# Designing a nanobody against a cohesin domain-containing protein

The surface this nanobody covers is a set of strands and neighbouring loops on a cohesin domain-containing protein from Candidatus Nomurabacteria. It mixes aromatic and aliphatic side chains with charged groups and exposed backbone.

Target sequence: MIFLKLIIVLTYSMNNHFTKIKQIRYKALAFGVLTVFLLGFTPAYASTFKVSQENLVVKKGDVIKLVVSVDSRNNKNYTFKSSIKFPADLVSVHSWQWNDSWMPIVVAGYDSIDNVNGSIVRTGGYPGGIISQKEFGVITFIAKKDGKGVITLNGGDSFILNADGEDTLIK

Starting nanobody (VHH): DVQLQASGGGSVQAGGSLRLSCVASQNTSAFVLMGWYRQVPGSQRERVALIQFFHISYAGSVEGRFTISRDNAKNSIYLQMNNLKPEDSAVYYCRARENRDYWGQGTQVTVSS

Predicted complex (target, then binder):
């Protein structure tokens, strides 16, 4: 009886005053719930390949190591195909070194080095998937002459696949 | 051009089993991905089961009941469907990917109550 009357009085007197104290508590509770919800549901953005440098400035005989990395950007990705173009008149690919834990896919079309036309294709699976950044591997170039050149990803020949088989690579 | 031929669909009572087959016109070891999707009229195709080389994934609604397998010597994948439910009724399509996706014609699965 007294408890019910107190609830009614608080409800009635709160048309204009009620809002400040209880709204603050509800806003703090709602803000805390909203913040936890937003922190728990980070958005996924298009995945990318990264190279440690895109512009080459070389002298004949230079050894250049190019680190290739993936960034899944909160997509859970399992299969990664990197097709990279390089200036074949300036450099040649000497070798590729996988980072640890990759499962190389060496089937035709997924694994090639073409020093005539300037392309390197490497494809790997990653057990358990990748949701963040991971080193993919290292290209070792040897410079054929002095000069400048550009390393680029061939987006049309590259992909990054998630668990649903969707290509998440930025185009 | 890759051709995919799906077969093994049919009608079965709830709790029954079916085995789907998909035969590819070329060596399946070259595909980065092979799998099964299903579609009910008016809905989007949904993933049922995928093989990405050695990684296998299932839709949650079929996990524990369906099993995907690949036999590269026969250029084929299979879907063993056990404990079938009426909600599994759909057209089932096989998919294969190298640089691009290829799709089969589909095979109808109908599960009666």
């Amino acid at each position: 009886m007294i408890f019910l009357k107190l609830i009614i009085v608080l409800t009635y007197s709160m048309n204009n005053h009620f809002t400040k104290i209880k709204q603050i508590r509800y806003k703090a509770l709602a803000f805390g719930v909203l913040t936890v919800f937003l922190l728990g549901f980070t958005p996924a953005y298009a995945s990318t390949f990264k190279v440690s440098q895109e512009n080459l400035v070389v002298k004949k005989g230079d050894v250049i190591k190019l680190v290739v990395s993936v960034d899944s950007r909160n997509n859970k990705n399992y299969t990664f195909k990197s097709s990279i173009k390089f200036p074949a008149d300036l450099v040649s690919v000497h070798s590729w070194q996988w980072n640890d834990s990759w499962m190389p896919i060496v089937v035709a079309g997924y694994d090639s080095i073409d020093n005539v036309n300037g392309s390197i294709v490497r494809t790997g699976g990653y057990p358990g998937g990748i949701i963040s950044q991971k080193e993919f591997g290292v290209i070792t170039f040897i410079a054929k002459k002095d000069g400048k050149g550009v390393i680029t990803l061939n987006g049309g020949d590259s992909f990054i696949l998630n668990a649903d088989g969707e290509d998440t690579l930025i185009k | 051009d890759v051709q995919l031929q799906a077969s093994g669909g049919g009608s079965v009572q709830a709790g029954g089993s079916l085995r789907l087959s998909c035969v590819a016109s070329q060596n399946t070891s070259a595909f980065v991905l092979m799998g099964w999707y299903r579609q009910v009229p008016g809905s989007q195709r949904e993933r049922v089961a995928l093989i990405q080389f050695f990684h296998i994934s299932y839709a949650g609604s079929v996990e524990g009941r369906f099993t995907i397998s690949r036999d590269n010597a026969k250029n084929s994948i299979y879907l063993q469907m056990n404990n079938l439910k009426p909600e599994d009724s759909a057209v089932y399509y096989c998919r294969a990917r190298e640089n691009r996706d290829y799709w089969g014609q589909g095979t109808q699965v109908t599960v009666s109550s």

The structures and binding effects described here are a model's predictions, plausible but never measured. Each step makes one replacement in the baseline, meaning the best design so far. Residues are numbered sequentially along each chain, not by an antibody scheme.

## 1. What does E98R do in CDR3?

E98R is predicted to bind about as well as the starting design, which remains the baseline. The binder's E98 hydrogen-bonds through its backbone to target Y110, whereas arginine only brushes Y110 and F159. Neither that bond nor the negative charge appears essential.

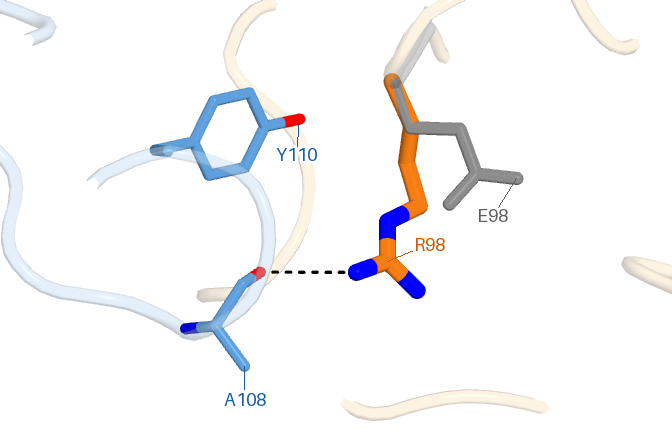
E98R near target A108 and Y110, with the old side chain in gray, the new one in orange and target residues in blue. In every panel, a dashed line is a polar contact in that particular model; only those that persist from model to model count as bonds in the text.

## 2. How does R97M, one position earlier, compare?

Expected affinity is essentially unchanged, and R97M is not kept. Arginine rests against target L161 and forms a salt bridge with D167. Methionine gives up the bridge but lies against both F159 and L161, so added nonpolar contact may offset the lost charge pair.

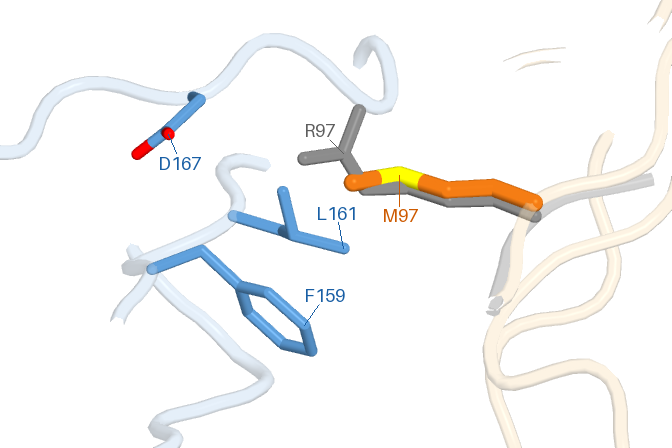
R97M with target F159, L161 and D167.

## 3. What happens with F31L in CDR1?

The modelled interaction stays about the same with F31L, so the baseline stands. Phenylalanine only grazes target Y110, and leucine makes no consistent contact. The ring probably contributes little to the interface.

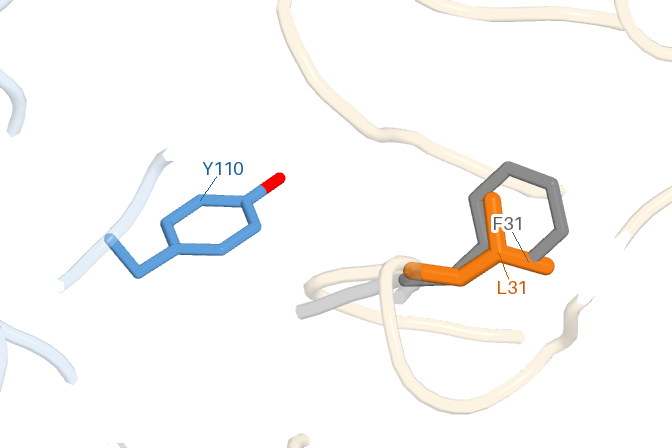
F31L beside target Y110.

## 4. What is the effect of F53G in CDR2?

By the model, F53G is about as likely to bind as the baseline, and it is not adopted. Phenylalanine sits against target I105, which glycine hardly reaches, and binder V32 loses contact with target L161. That a whole side chain can go suggests the ring adds little here.

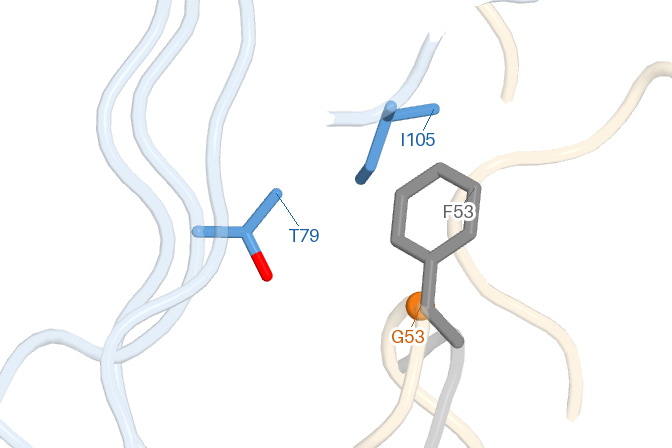
F53G with target T79 and I105.

## 5. And F53L at the same position?

F53L also leaves predicted binding about level, and the baseline holds. Leucine keeps the contact with target I105 and adds T79. Elsewhere, binder V32 parts from target L161, Y37 loses its hydrogen bond to the backbone of target D164, and R47 no longer lies snugly against D164. The gains and losses may cancel.

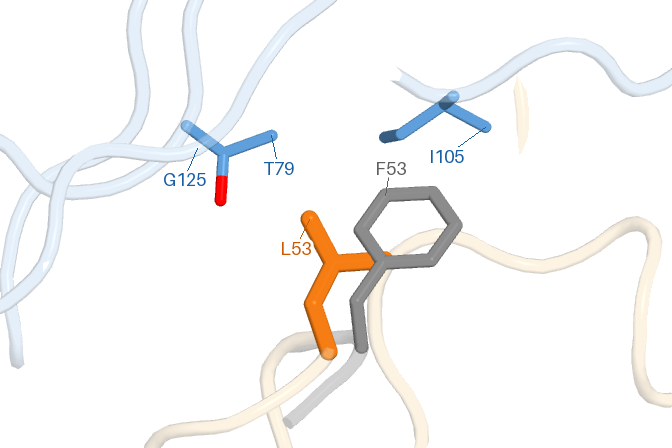
F53L with target T79, I105 and G125.

## 6. How does S29D fare in CDR1?

S29D is expected to make no real difference to affinity and is set aside. Serine and aspartate alike only skim target V107. At this edge of the interface, the new charge finds no evident partner.

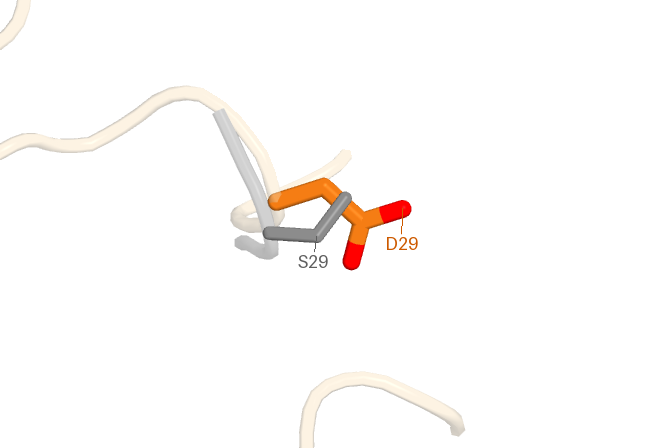
S29D, with no target residue close enough to be drawn.

## 7. What about the uncharged counterpart, S29N?

Predicted binding again holds steady with S29N, so the starting design is still the baseline. Asparagine stays at the fringe of target V107, while binder V32 loses its contact with target L161. Position 29 seems indifferent among these small polar residues.

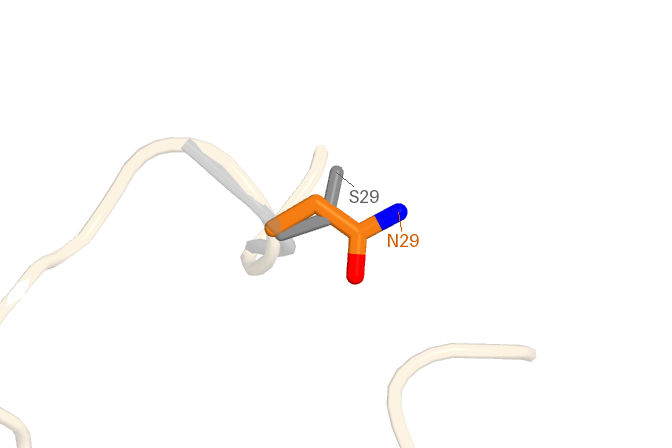
S29N, with no target residue near enough to show.

## 8. What comes of R97F in CDR3?

R97F is predicted to bind better and becomes the baseline. Arginine's salt bridge to target D167 disappears, but phenylalanine settles against both F159 and L161, and binder L33 now meets L161 too.

Methionine reached the same two target residues without a gain, so nonpolar contact alone is not the explanation. A flat, rigid ring probably fits this hydrophobic strand surface more closely than a flexible chain.

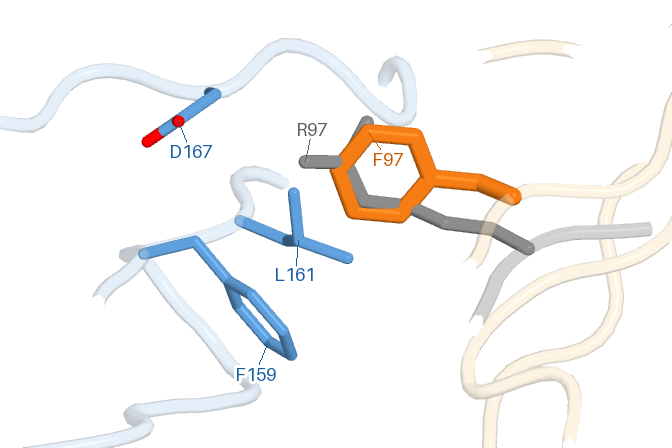
R97F with target F159, L161 and D167.

## 9. What does A30S change in CDR1?

A30S has no appreciable effect on the modelled interaction and is not carried forward. Alanine and serine both hydrogen-bond to target Y110 through the binder's backbone. The added hydroxyl gains no contact of its own, which fits the neutral result.

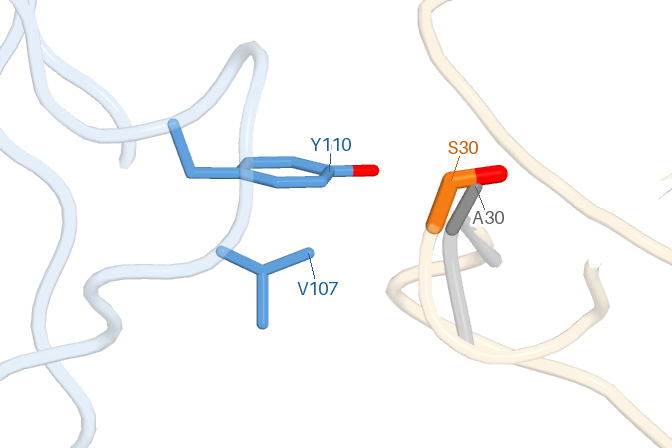
A30S with target V107 and Y110.

## 10. How does N99D play out in CDR3?

N99D is expected to reduce affinity, so the R97F design remains the baseline. There, asparagine lightly touches target K81, D157 and F159, while aspartate holds no stable contact. Binder V32 and L33 both lose target L161, although F53 gains T79.

Aspartate might seem a natural partner for K81, but D157 is also nearby. Repulsion from that acid, or the loss of asparagine's hydrogen-bond donor, could account for the decline.

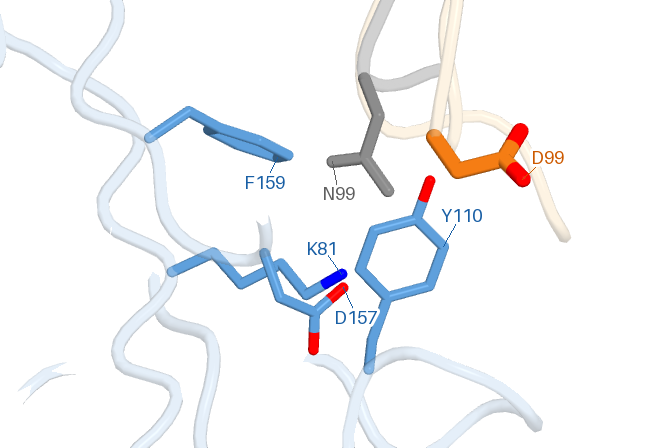
N99D with target K81, Y110, D157 and F159.

## 11. What follows from F54P in CDR2?

The modelled interaction gets weaker with F54P, and the replacement is dropped. Phenylalanine lies across target M103, I105 and G125. Proline keeps M103 and G125 but exchanges I105 for Y126 and P127.

The surroundings shift as well. Binder V32 trades target L161 for I105, F53 reaches M103, and Q52 gains a hydrogen bond to the L161 backbone, while S57 loses its bond to the A163 backbone. The new contacts apparently cannot make up for losing the aromatic ring, and proline may also constrain the loop.

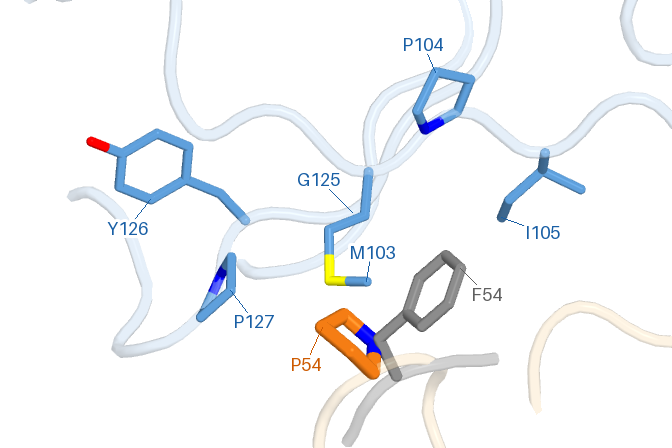
F54P with target M103, P104, I105, G125, Y126 and P127.

## 12. Where does F53M lead?

F53M is predicted to bind far better and joins R97F in the new baseline. Methionine rests on target I105 just as phenylalanine did, and binder V32 loses target L161, so the contacts do not explain the gain.

A flexible, unbranched chain may fit beside I105 with less strain. Glycine and leucine brought no benefit here, though both were tried before R97F was present.

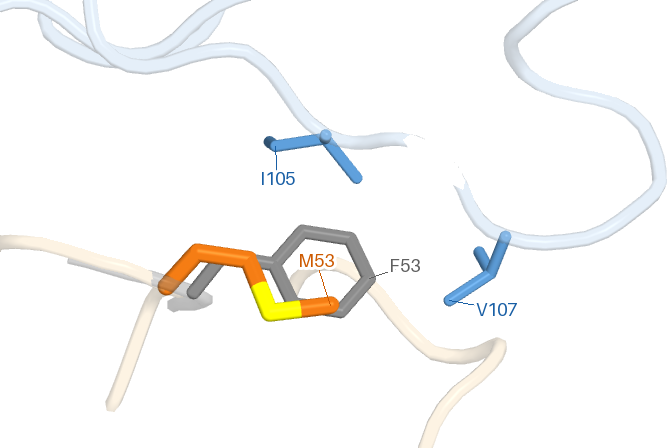
F53M with target I105 and V107.

## 13. How does F54L do next door?

With F54L the nanobody is much less likely to bind, by the model, and F54 stays. Of phenylalanine's target partners, leucine retains M103 but loses I105 and G125. Binder M53 picks up M103 and G125, evidently without compensating. Both leucine and proline lose I105, suggesting that a broad ring is needed to span this patch.

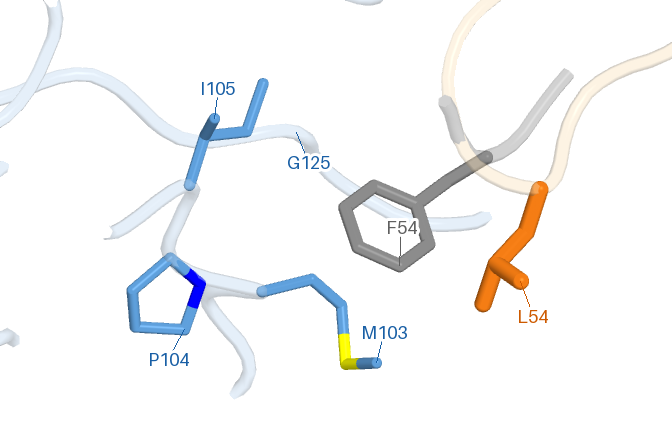
F54L with target M103, P104, I105 and G125.

## 14. What is the result of F97S in CDR3?

F97S is expected to reduce affinity sharply, and the baseline is unchanged. Phenylalanine covers target F159 and L161, whereas serine leaves both and makes only a glancing contact with Y110. A small polar side chain presumably leaves this hydrophobic surface poorly covered.

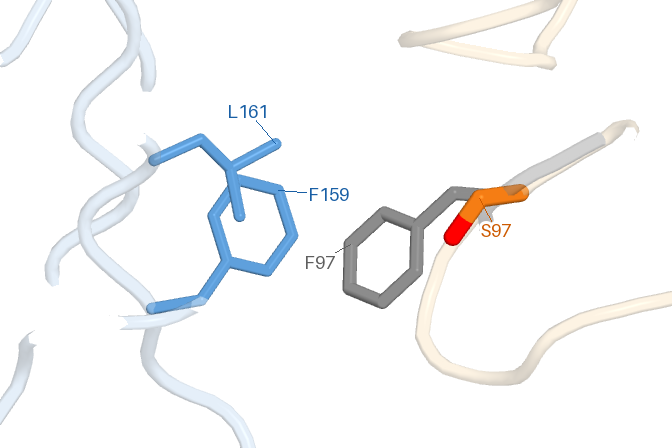
F97S with target F159 and L161.

## 15. How does H55V affect CDR2?

H55V is predicted to bind worse and is not retained. Histidine lies against target Y78. Valine keeps that contact and adds A163, which binder S57 now also rests against. The extra contacts do not explain the decline, but histidine's flat, polar ring may suit the tyrosine better than a branched aliphatic group.

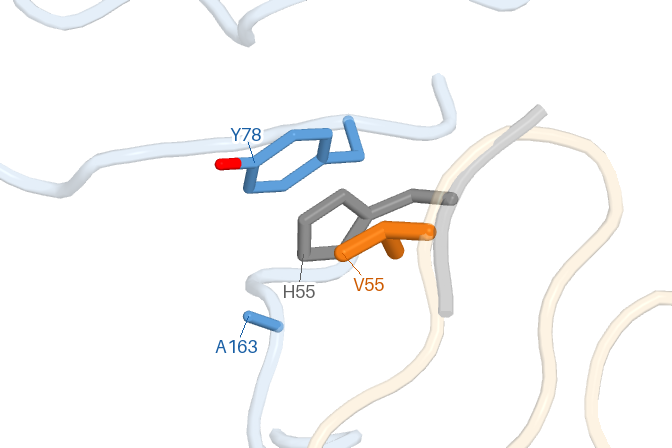
H55V with target Y78 and A163.

## 16. What does F97I do in CDR3?

The modelled interaction becomes much weaker with F97I, so F97 is kept. Isoleucine loses target F159 and only brushes L161 and Y110. Binder A30 also loses its backbone hydrogen bond to target Y110, while E98 gains one. Isoleucine is hydrophobic, but its shorter, branched shape seems unable to cover the surface that phenylalanine does.

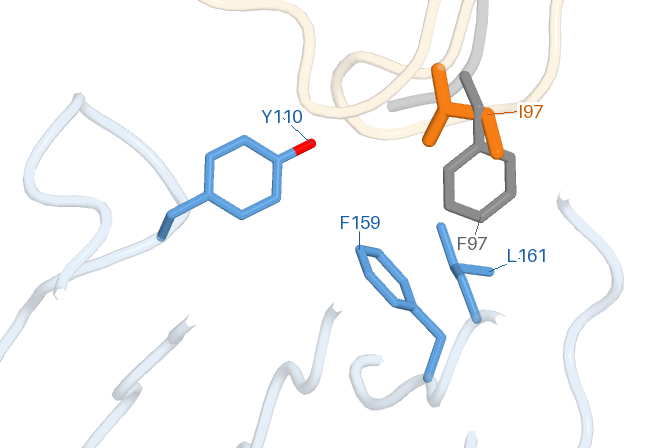
F97I with target Y110, F159 and L161.

## Which design comes out best?

The best design is the one from step 12, carrying R97F and F53M. It is predicted to bind far better than the starting nanobody, and the model is confident in its interface.

Final sequence: DVQLQASGGGSVQAGGSLRLSCVASQNTSAFVLMGWYRQVPGSQRERVALIQMFHISYAGSVEGRFTISRDNAKNSIYLQMNNLKPEDSAVYYCRAFENRDYWGQGTQVTVSS

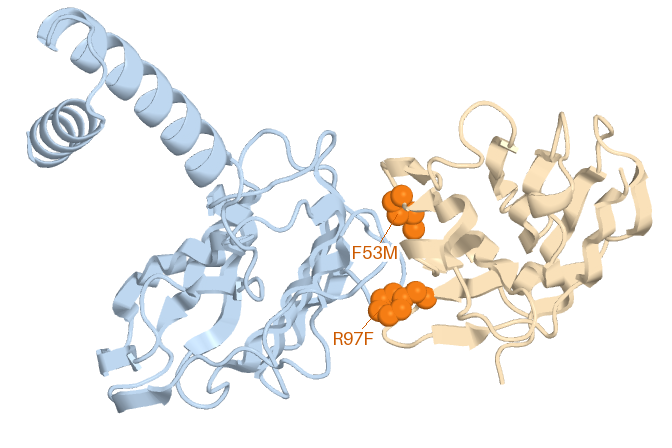
The whole final complex, with the target in pale blue, the binder in pale orange and the side chains that differ from the start as orange spheres.

## What does this target want from a binder?

The predictions favor well-fitted cover for two hydrophobic patches. On target F159 and L161, binder position 97 does best with phenylalanine, even at the cost of a salt bridge. Around target M103, I105 and G125, they favor phenylalanine at 54 and methionine at 53. Histidine is preferred to valine at 55, against target Y78. Asparagine is preferred to aspartate at 99, and in the final model it hydrogen-bonds to target K81 and D157.

Other binder residues support the modelled interface, though none was varied. V32 and L33 add nonpolar contact, R47 forms a salt bridge with target D164, and L50 lies against that same residue. Q52 hydrogen-bonds to target T79, and Q52, S57 and R95 bond to the backbone of target N162, A163 and G165, respectively.

Binder positions 29, 30, 31 and 98 tolerate the replacements tried without benefiting. The predictions argue against serine or isoleucine at 97, leucine or proline at 54, valine at 55 and aspartate at 99. At the aromatic positions, they favor keeping the ring at 54, 55 and 97, where a merely hydrophobic substitute falls short.